The target was a bacterial DUF2493 domain-containing protein.

Target sequence: MPARVIVAGSRSFNDGAHLAWSLDRLLARLDQETIILSGGARGADTLGERYAVDRGLSLMREPADWDRYGRAAGMIRNQHMSFLASHLVAFWDGTSPGTRAMIEIARNDRLQVRVVPT

Starting minibinder sequence: DEAARLVARMERVERELLALAEKNPGEVAPYLIYFFGPGALKDAKLVPPPPEDDDDADSLDGFSPTGKEAFRLFSEYKRAEPEREAVLAAQ

A model of the two together, with the target as the first chain:
């Protein structure tokens, strides 16, 4: 069974090298084939997608349905990703509220959570 | 039995969401649409507009306590859903 890893963080996170280095180390420890899950947002989500392409990993994109669910769409999408996933790697500055919410969802669903301080 | 307990839990979540909708219909409407489809609402204008593309877009910041509780109930339902599907398929 492949590991399905959510890569998340703020929309302003732009350190692709830091993300790649962290993910290389964390994924090496999984000893499993890995699929990257992305919410499709700017920042960490997009950098995680680029990482998947650069490393030849499978990518699942789960965009929010803003038209249908309005302001709740992001959180609904994030809960859906947590349902599909086995792991979360979050690049978090300790303050981003969207990233905090994703971490809380993943922990409530008992995913393996790694928080990378940024 | 297990199937009955799962159905009862999910019926409770649905009942609690409907009760929350009386308190804050706009913030709860997305979850009613999710579970019952857009026809569950007489007024589609109740759904909050899409957020600005910022970090708050993926959080509950600014939602009322009722809206936050609605998400908690939605999450509870989602966590139970795969177990319910497995139980029903076994019957």
């Amino acid at each position: 069974m492949p590991a399905r890893v959510i890569v998340a963080g703020s929309r302003s996170f732009n350190d692709g090298a830091h993300l790649a280095w962290s993910l290389d180390r964390l994924l090496a420890r999984l000893d499993q084939e890995t699929i990257i899950l992305s919410g499709g947002a700017r920042g960490a989500d997009t950098l995680g997608e680029r990482y998947a392409v650069d490393r030849g990993l499978s990518l699942m994109r789960e965009p929010a349905d803003w038209d249908r669910y309005g302001r709740a769409a992001g959180m609904i999408r994030n809960q859906h990703m947590s349902f599909l996933a086995s792991h979360l790697v979050a690049f978090w500055d300790g303050t981003s509220p969207g990233t905090r919410a994703m971490i809380e969802i993943a922990r409530n669903d008992r995913l393996q959570v790694r928080v990378v301080p940024t | 039995d297990e199937a009955a307990r799962l159905v009862a839990r999910m019926e409770r979540v649905e009942r609690e969401l409907l009760a929350l909708a009386e308190k804050n219909p706009g913030e709860v409407a997305p979850y009613l649409i999710y579970f019952f489809g857009p026809g569950a609402l007489k007024d589609a204008k109740l759904v909050p507009p899409p957020p600005e593309d910022d970090d708050d877009a993926d959080s509950l910041d600014g939602f009322s306590p009722t809206g936050k509780e609605a998400f908690r109930l939605f999450s509870e339902y989602k966590r139970a859903e795969p177990e319910r599907e497995a139980v029903l398929a076994a019957q």

All structures and outcomes described here came from computed predictions of the interface, not from measurements.

## Design 1: Y34->F

The binder's Y34, in helix 2, rested against the target's Y69 and I76. With Y34->F, the complex was predicted to be about as stable as before, and the starting design remained the parent. Phenylalanine kept both contacts, which suggested that the tyrosine hydroxyl contributed little.

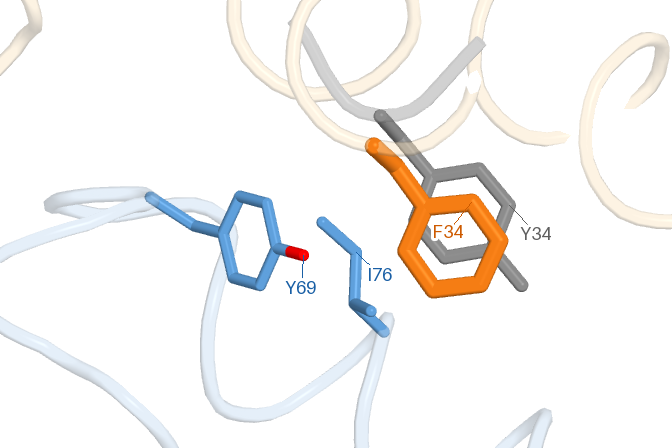
Y34->F beside the target's Y69 and I76, with the old side chain in gray, the new one in orange and target residues in blue. The close-ups each come from a single predicted structure, whose polar contacts are dashed; the text counts only contacts that most of the models share.

## Design 2: P30->M

Also in helix 2, the binder's P30 lay against the target's Y69 and A72. In the prediction, P30->M left the binder holding the target far less tightly, and it was discarded. No reliable binding arrangement emerged, so new contacts could not be assigned. A long, flexible side chain may have been a poor replacement for proline's compact, rigid ring.

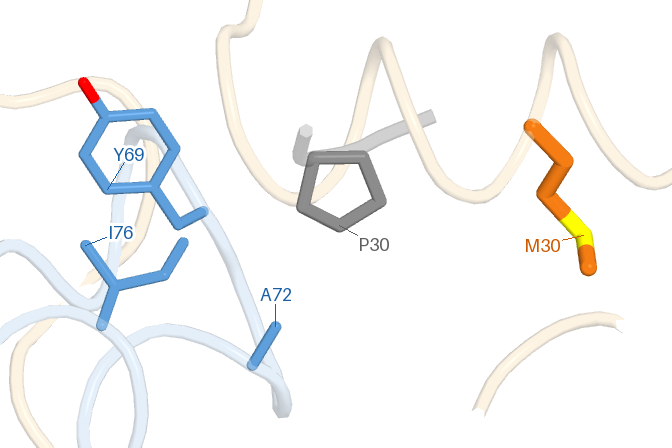
P30->M laid onto the parent's pose, with the target's Y69, A72 and I76.

## Design 3: Y34->S

This substitution put a small polar residue in place of the binder's ring that met the target's Y69 and I76. In the Y34->S variant, the modelled interaction was weakened, and the parent was kept. Serine only grazed Y69 and did not reach I76. Since phenylalanine had been tolerated, the position probably needed a large nonpolar surface to cover these residues.

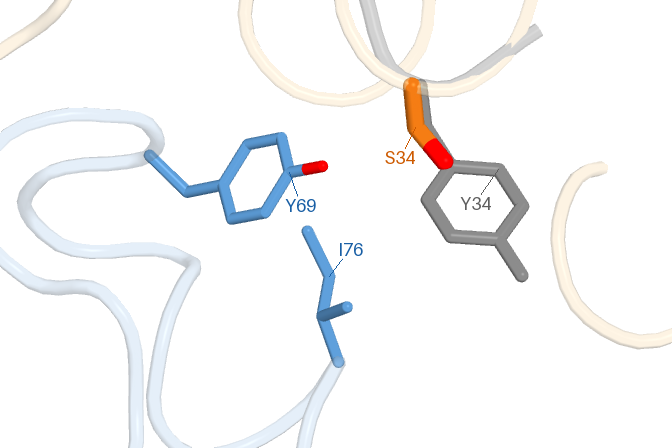
Y34->S with the target's Y69 and I76.

## Design 4: S59->Y

The binder's S59, in the long loop between helices 2 and 3, touched the target's P97. The computed result for S59->Y was much weaker binding, so it was dropped. Tyrosine still touched P97, but the binder's D55 and D61 lost backbone hydrogen bonds to the target's G98 and R71, respectively, while its G62 gained one to R71. The bulky ring may have forced the loop into a less suitable shape.

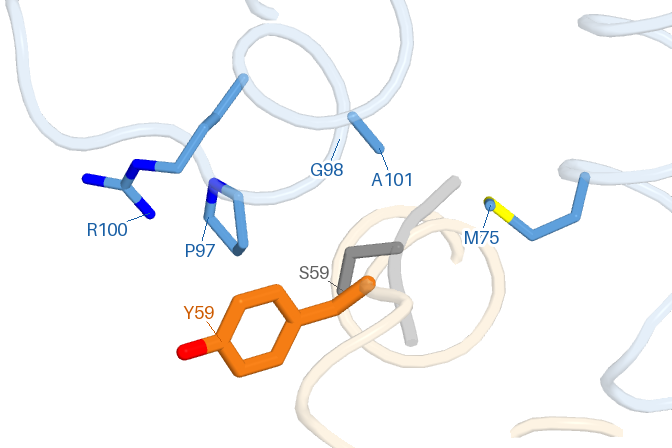
S59->Y with the target's M75, P97, G98, R100 and A101.

## Design 5: P49->V

Earlier in that loop, the binder's P49 made only glancing contact with the target's G70 and R71. Once the binder acquired P49->V, the complex was expected to be about as stable as before, and the parent stood. Valine settled against the target's W66 and G70. However, the binder's D53 lost its salt bridge to the target's R42, and its D54 lost a backbone hydrogen bond to the target's R11. Gains and losses may have cancelled.

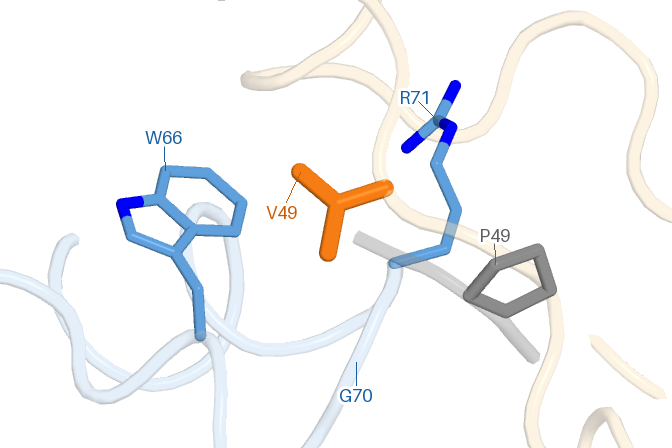
P49->V, with the parent laid onto the new pose, near the target's W66, G70 and R71.

## Design 6: K78->M

In helix 3, the binder's K78 leaned on the target's Q79. K78->M was predicted to make the binder grip the target more tightly, and this design became the parent. Methionine retained Q79 and also reached the target's H80, although the distant salt bridge between the binder's D53 and the target's R42 disappeared. Methionine has roughly lysine's reach without its charge, so it could probably lie against the target without the cost of stripping water from an amino group.

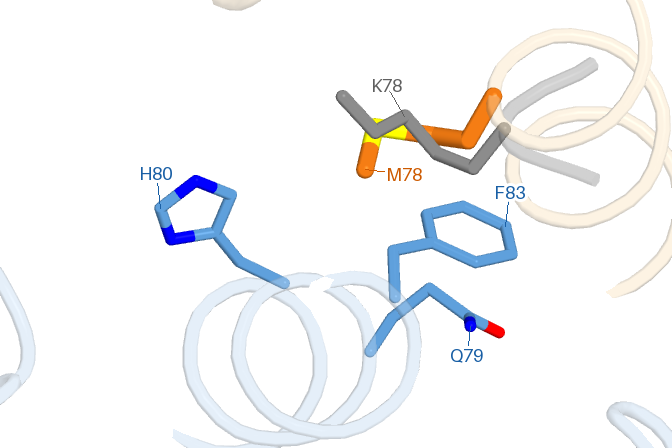
K78->M with the target's Q79, H80 and F83.

## Design 7: E85->Q

The binder's E85, farther along helix 3, had no lasting contact with the target. In the E85->Q variant, the predicted interaction was essentially preserved, and the substitution was not carried forward. Glutamine did not engage the target either, though the binder's P50 gained contact with the target's W66. The charge at position 85 apparently lay too far from the interface to matter much.

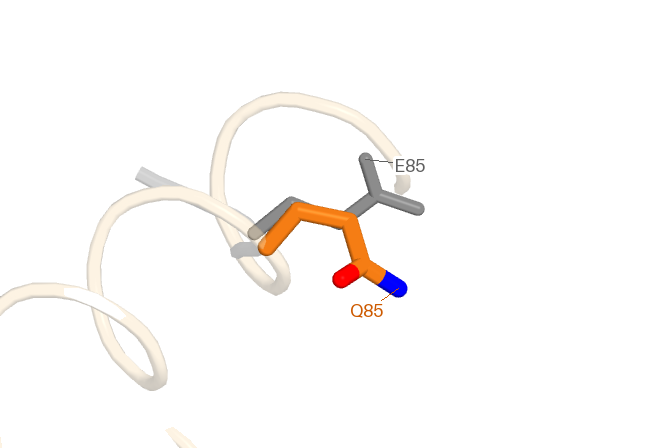
E85->Q, with no target residue close enough to be drawn.

## Design 8: P30->E

Here an acidic side chain replaced the binder's proline that lay against the target's Y69 and A72. Far weaker binding was computed for P30->E, and the parent was retained. The model offered no trustworthy placement of the binder. Burying a carboxylate against these uncharged residues would be costly, but neutral methionine had also fared badly, so charge was probably not the whole explanation.

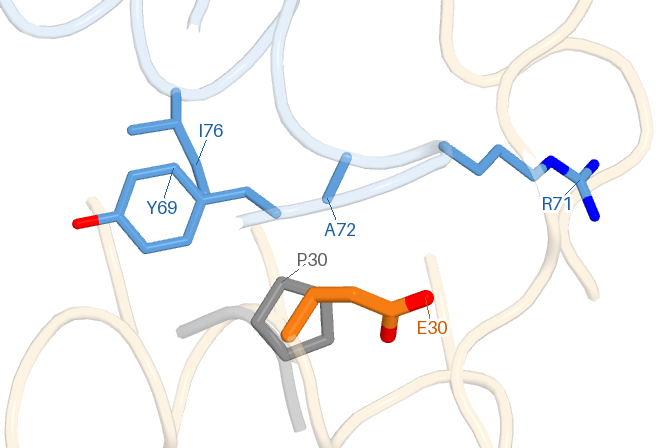
P30->E with the target's Y69, R71, A72 and I76.

## Design 9: D55->P

The binder's loop residue D55 hydrogen-bonded to the backbone of the target's R11, and its own backbone bonded to that of the target's G98. With D55->P in place, the predicted stability of the complex was about the same, leaving the parent unchanged. Proline made neither bond and merely brushed the target's S96. The binder's D54 also lost its bond to R11, while its P50 and D56 gained contacts with the target's W66 and P97, respectively. The loop seemed able to trade one set of contacts for another.

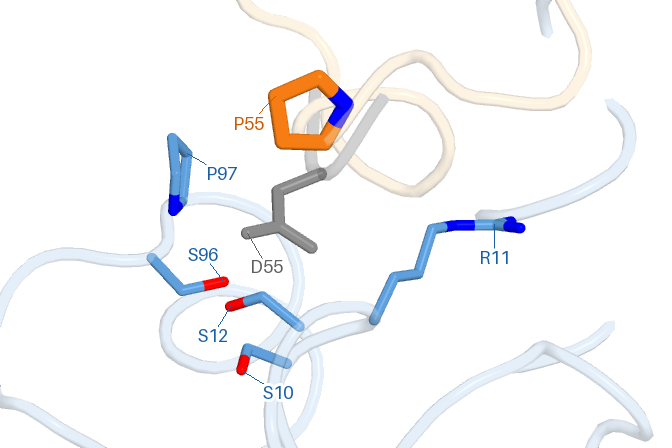
D55->P with the target's S10, R11, S12, S96 and P97.

## Design 10: P30->W

This design placed the largest aromatic side chain where the binder's proline met the target's Y69 and A72. According to the model, P30->W left the binder attached far less tightly, and it was set aside. Tryptophan nevertheless touched both residues and reached the target's I76 as well, so the contacts did not explain the result. Added contact evidently could not make up for losing the proline.

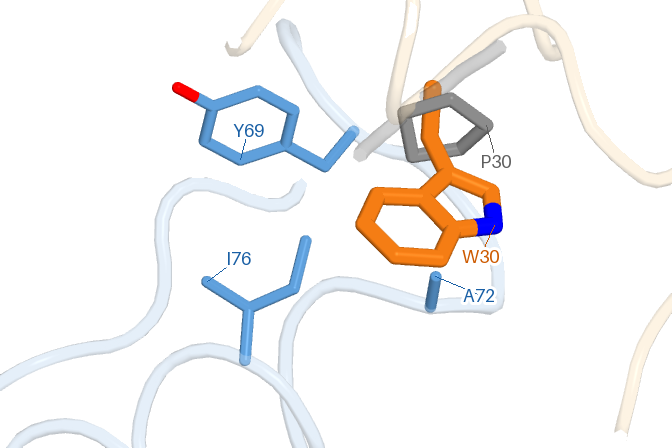
P30->W with the target's Y69, A72 and I76.

## Design 11: F71->M

The binder's F71, in helix 3, nestled against the target's M75, Q79 and I105. In the F71->M variant, the computed interaction was weakened, so phenylalanine stayed. Methionine kept M75 and Q79 but lost I105, and the binder's Y31 lost contact with the target's A72. A broad, rigid ring probably spanned this largely nonpolar patch better than a slender chain could.

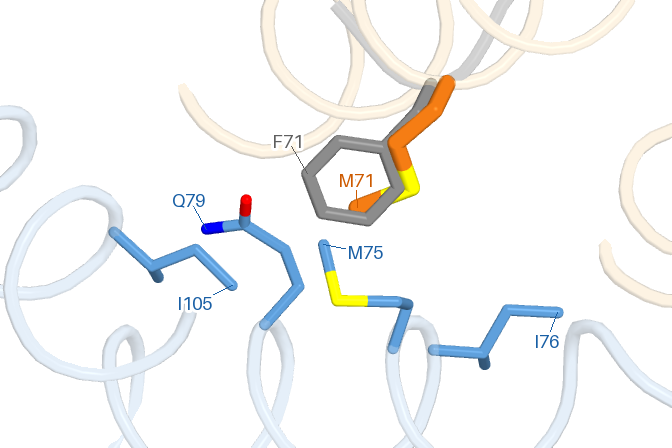
F71->M with the target's M75, I76, Q79 and I105.

## Design 12: F63->L

The binder's loop residue F63 lay against the target's R71. The calculation gave weaker binding for F63->L, which was not adopted. Leucine still touched R71, but the binder's A57 lost a backbone hydrogen bond to that arginine. An aromatic face can interact favorably with arginine's positive charge in a way that leucine cannot, and the ring may also have helped to hold the loop in position.

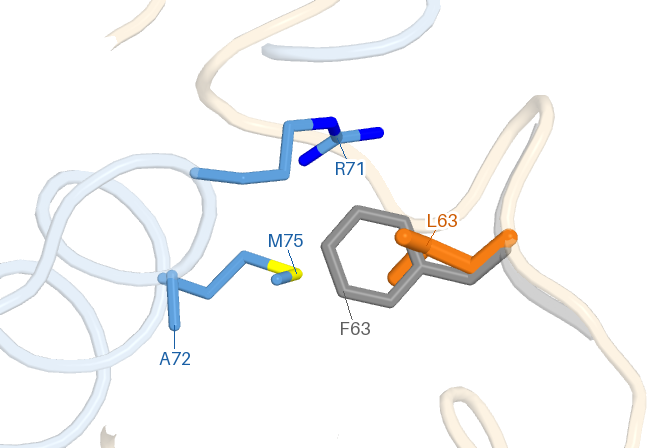
F63->L with the target's R71, A72 and M75.

## Design 13: Y31->R

In helix 2, the binder's Y31 covered the target's A72 and I76. When the binder took on Y31->R, the complex was predicted to be much less stable, and the parent was kept. No dependable model of the bound state was obtained. A plausible cause was the exchange of a ring for a flexible, charged chain over nonpolar target residues that offered nothing to balance the charge.

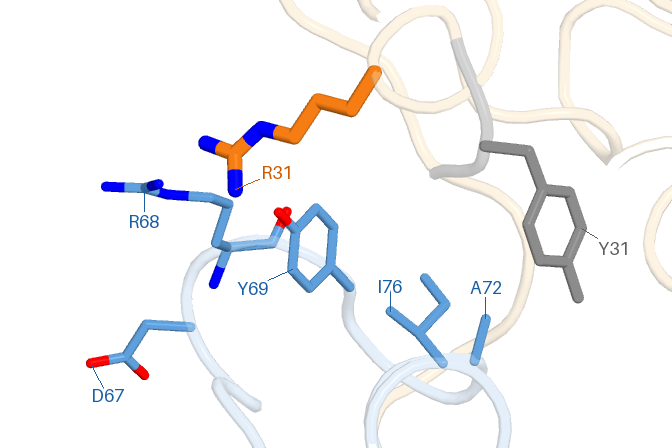
Y31->R laid onto the parent's pose, with the target's D67, R68, Y69, A72 and I76.

## Design 14: P30->V

Valine, nonpolar and close to proline in size, replaced the binder's P30 next to the target's Y69 and A72. P30->V was expected to leave the binder holding the target much less tightly, and it was rejected. Valine kept both contacts, and new ones even appeared in the loop, so the contacts gave no explanation. With methionine, glutamate, tryptophan and valine all strongly disfavored, the likely requirement was proline itself, perhaps for its ring shape or its restraint on the backbone.

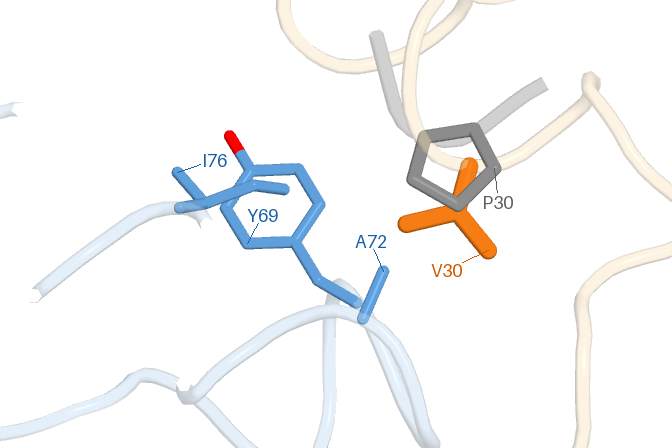
P30->V with the target's Y69, A72 and I76.

## Design 15: P82->R

In the parent, P82 of the binder's helix 3 made no persistent contact with the target. In the P82->R variant, the predicted interaction was strengthened, and this design became the parent. Arginine lay against the target's F83 and D109 and hydrogen-bonded to the backbone of the target's S82, F83 and A85. These residues sit at the end of a helix, where exposed carbonyl oxygens suit a positively charged hydrogen-bond donor. The binder's R79 and E81 also gained contacts with the target's N108 and F83, respectively. Together, these gains apparently outweighed the loss of backbone hydrogen bonds from the binder's loop to the target's R71.

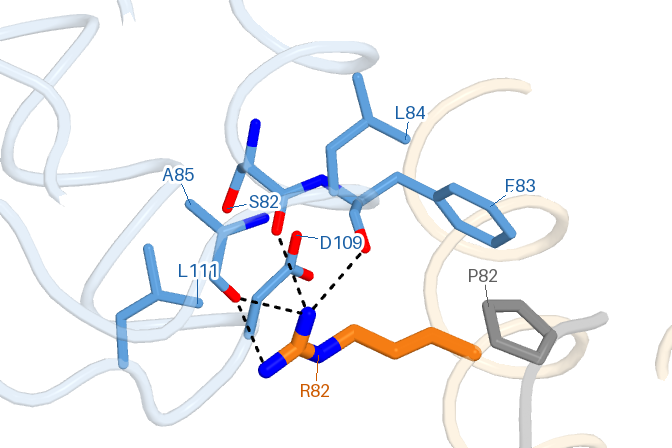
P82->R, with the parent laid onto the new pose, near the target's S82, F83, A85 and D109.

## Design 16: L46->I

The binder's L46, in the long loop, rested on the target's Y69. Essentially unaltered binding was computed for L46->I, and leucine was retained. Isoleucine only skimmed the target's R68, Y69 and G70, suggesting that a close fit at this position was not critical.

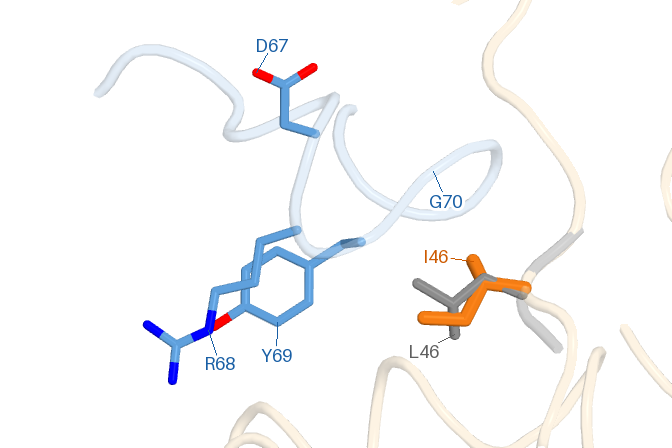
L46->I with the target's D67, R68, Y69 and G70.

## Design 17: A57->I

The binder's loop residue A57 touched the target's W66. With A57->I, the modelled complex was about as stable as before, so the parent stood. Isoleucine kept the W66 contact, and both it and the binder's D61 formed backbone hydrogen bonds to the target's R71. There seemed to be room for a larger side chain, but the extra bonds brought no clear predicted benefit.

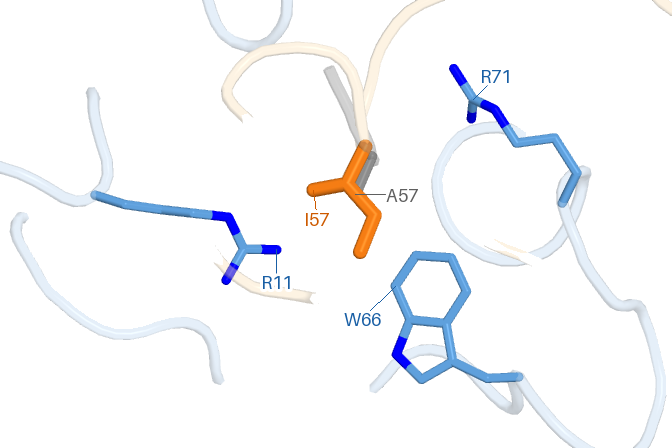
A57->I with the target's R11, W66 and R71.

## Design 18: R82->Q

The binder's R82 hydrogen-bonded to the backbone of the target's S82, F83 and A85 and touched its F83 and D109. In the prediction, R82->Q left the binder holding the target less tightly, and arginine was kept. Glutamine retained only the F83 contact, and contacts in the binder's loop also shifted. Shorter and uncharged, it probably could not reproduce arginine's bonding, so simply replacing the original proline with a polar residue appeared insufficient.

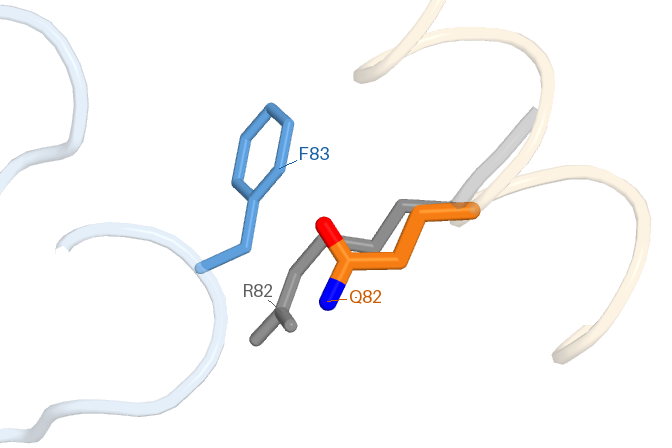
R82->Q, with the parent laid onto the new pose, near the target's F83.

## The final design

The best design overall carried K78->M + P82->R. It was predicted to bind far better than the starting design, and its interface was modelled with confidence.

Final sequence: DEAARLVARMERVERELLALAEKNPGEVAPYLIYFFGPGALKDAKLVPPPPEDDDDADSLDGFSPTGKEAFRLFSEYMRAEREREAVLAAQ

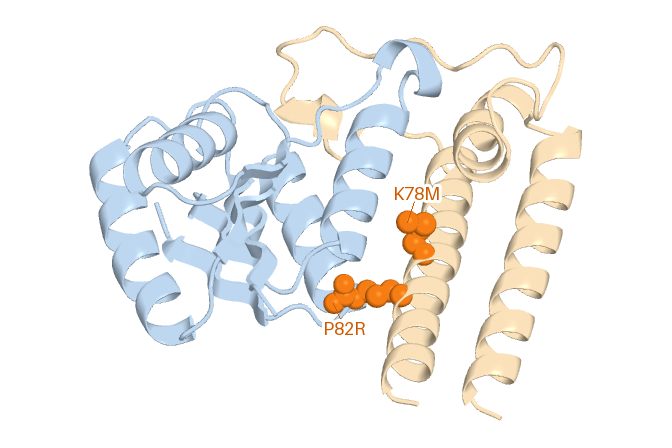
The final complex, with the target in pale blue, the binder in pale orange and the side chains of K78->M + P82->R as orange spheres.

The predictions favored a binder that covered the target's Y69, A72 and I76 with proline at position 30 and aromatic rings at 31 and 34. They also preferred phenylalanine at binder position 63, against the target's R71, and at 71, across the target's M75, Q79 and I105. Farther along helix 3, they favored uncharged methionine at 78, beside the target's Q79 and F83, and arginine at 82, bonding to the backbone at the end of that target helix. Salt bridges from the binder's D53, D58 and R79 to the target's R42, R11 and R77, and D109, respectively, were also modelled, but these positions were never varied.

Binder positions 46, 49, 55, 57 and 85 tolerated the substitutions tried. The predictions argued against replacing the binder's P30, putting arginine at 31 or a bulky ring at 59, removing the rings at 34, 63 and 71, and trading arginine at 82 for a shorter, neutral side chain.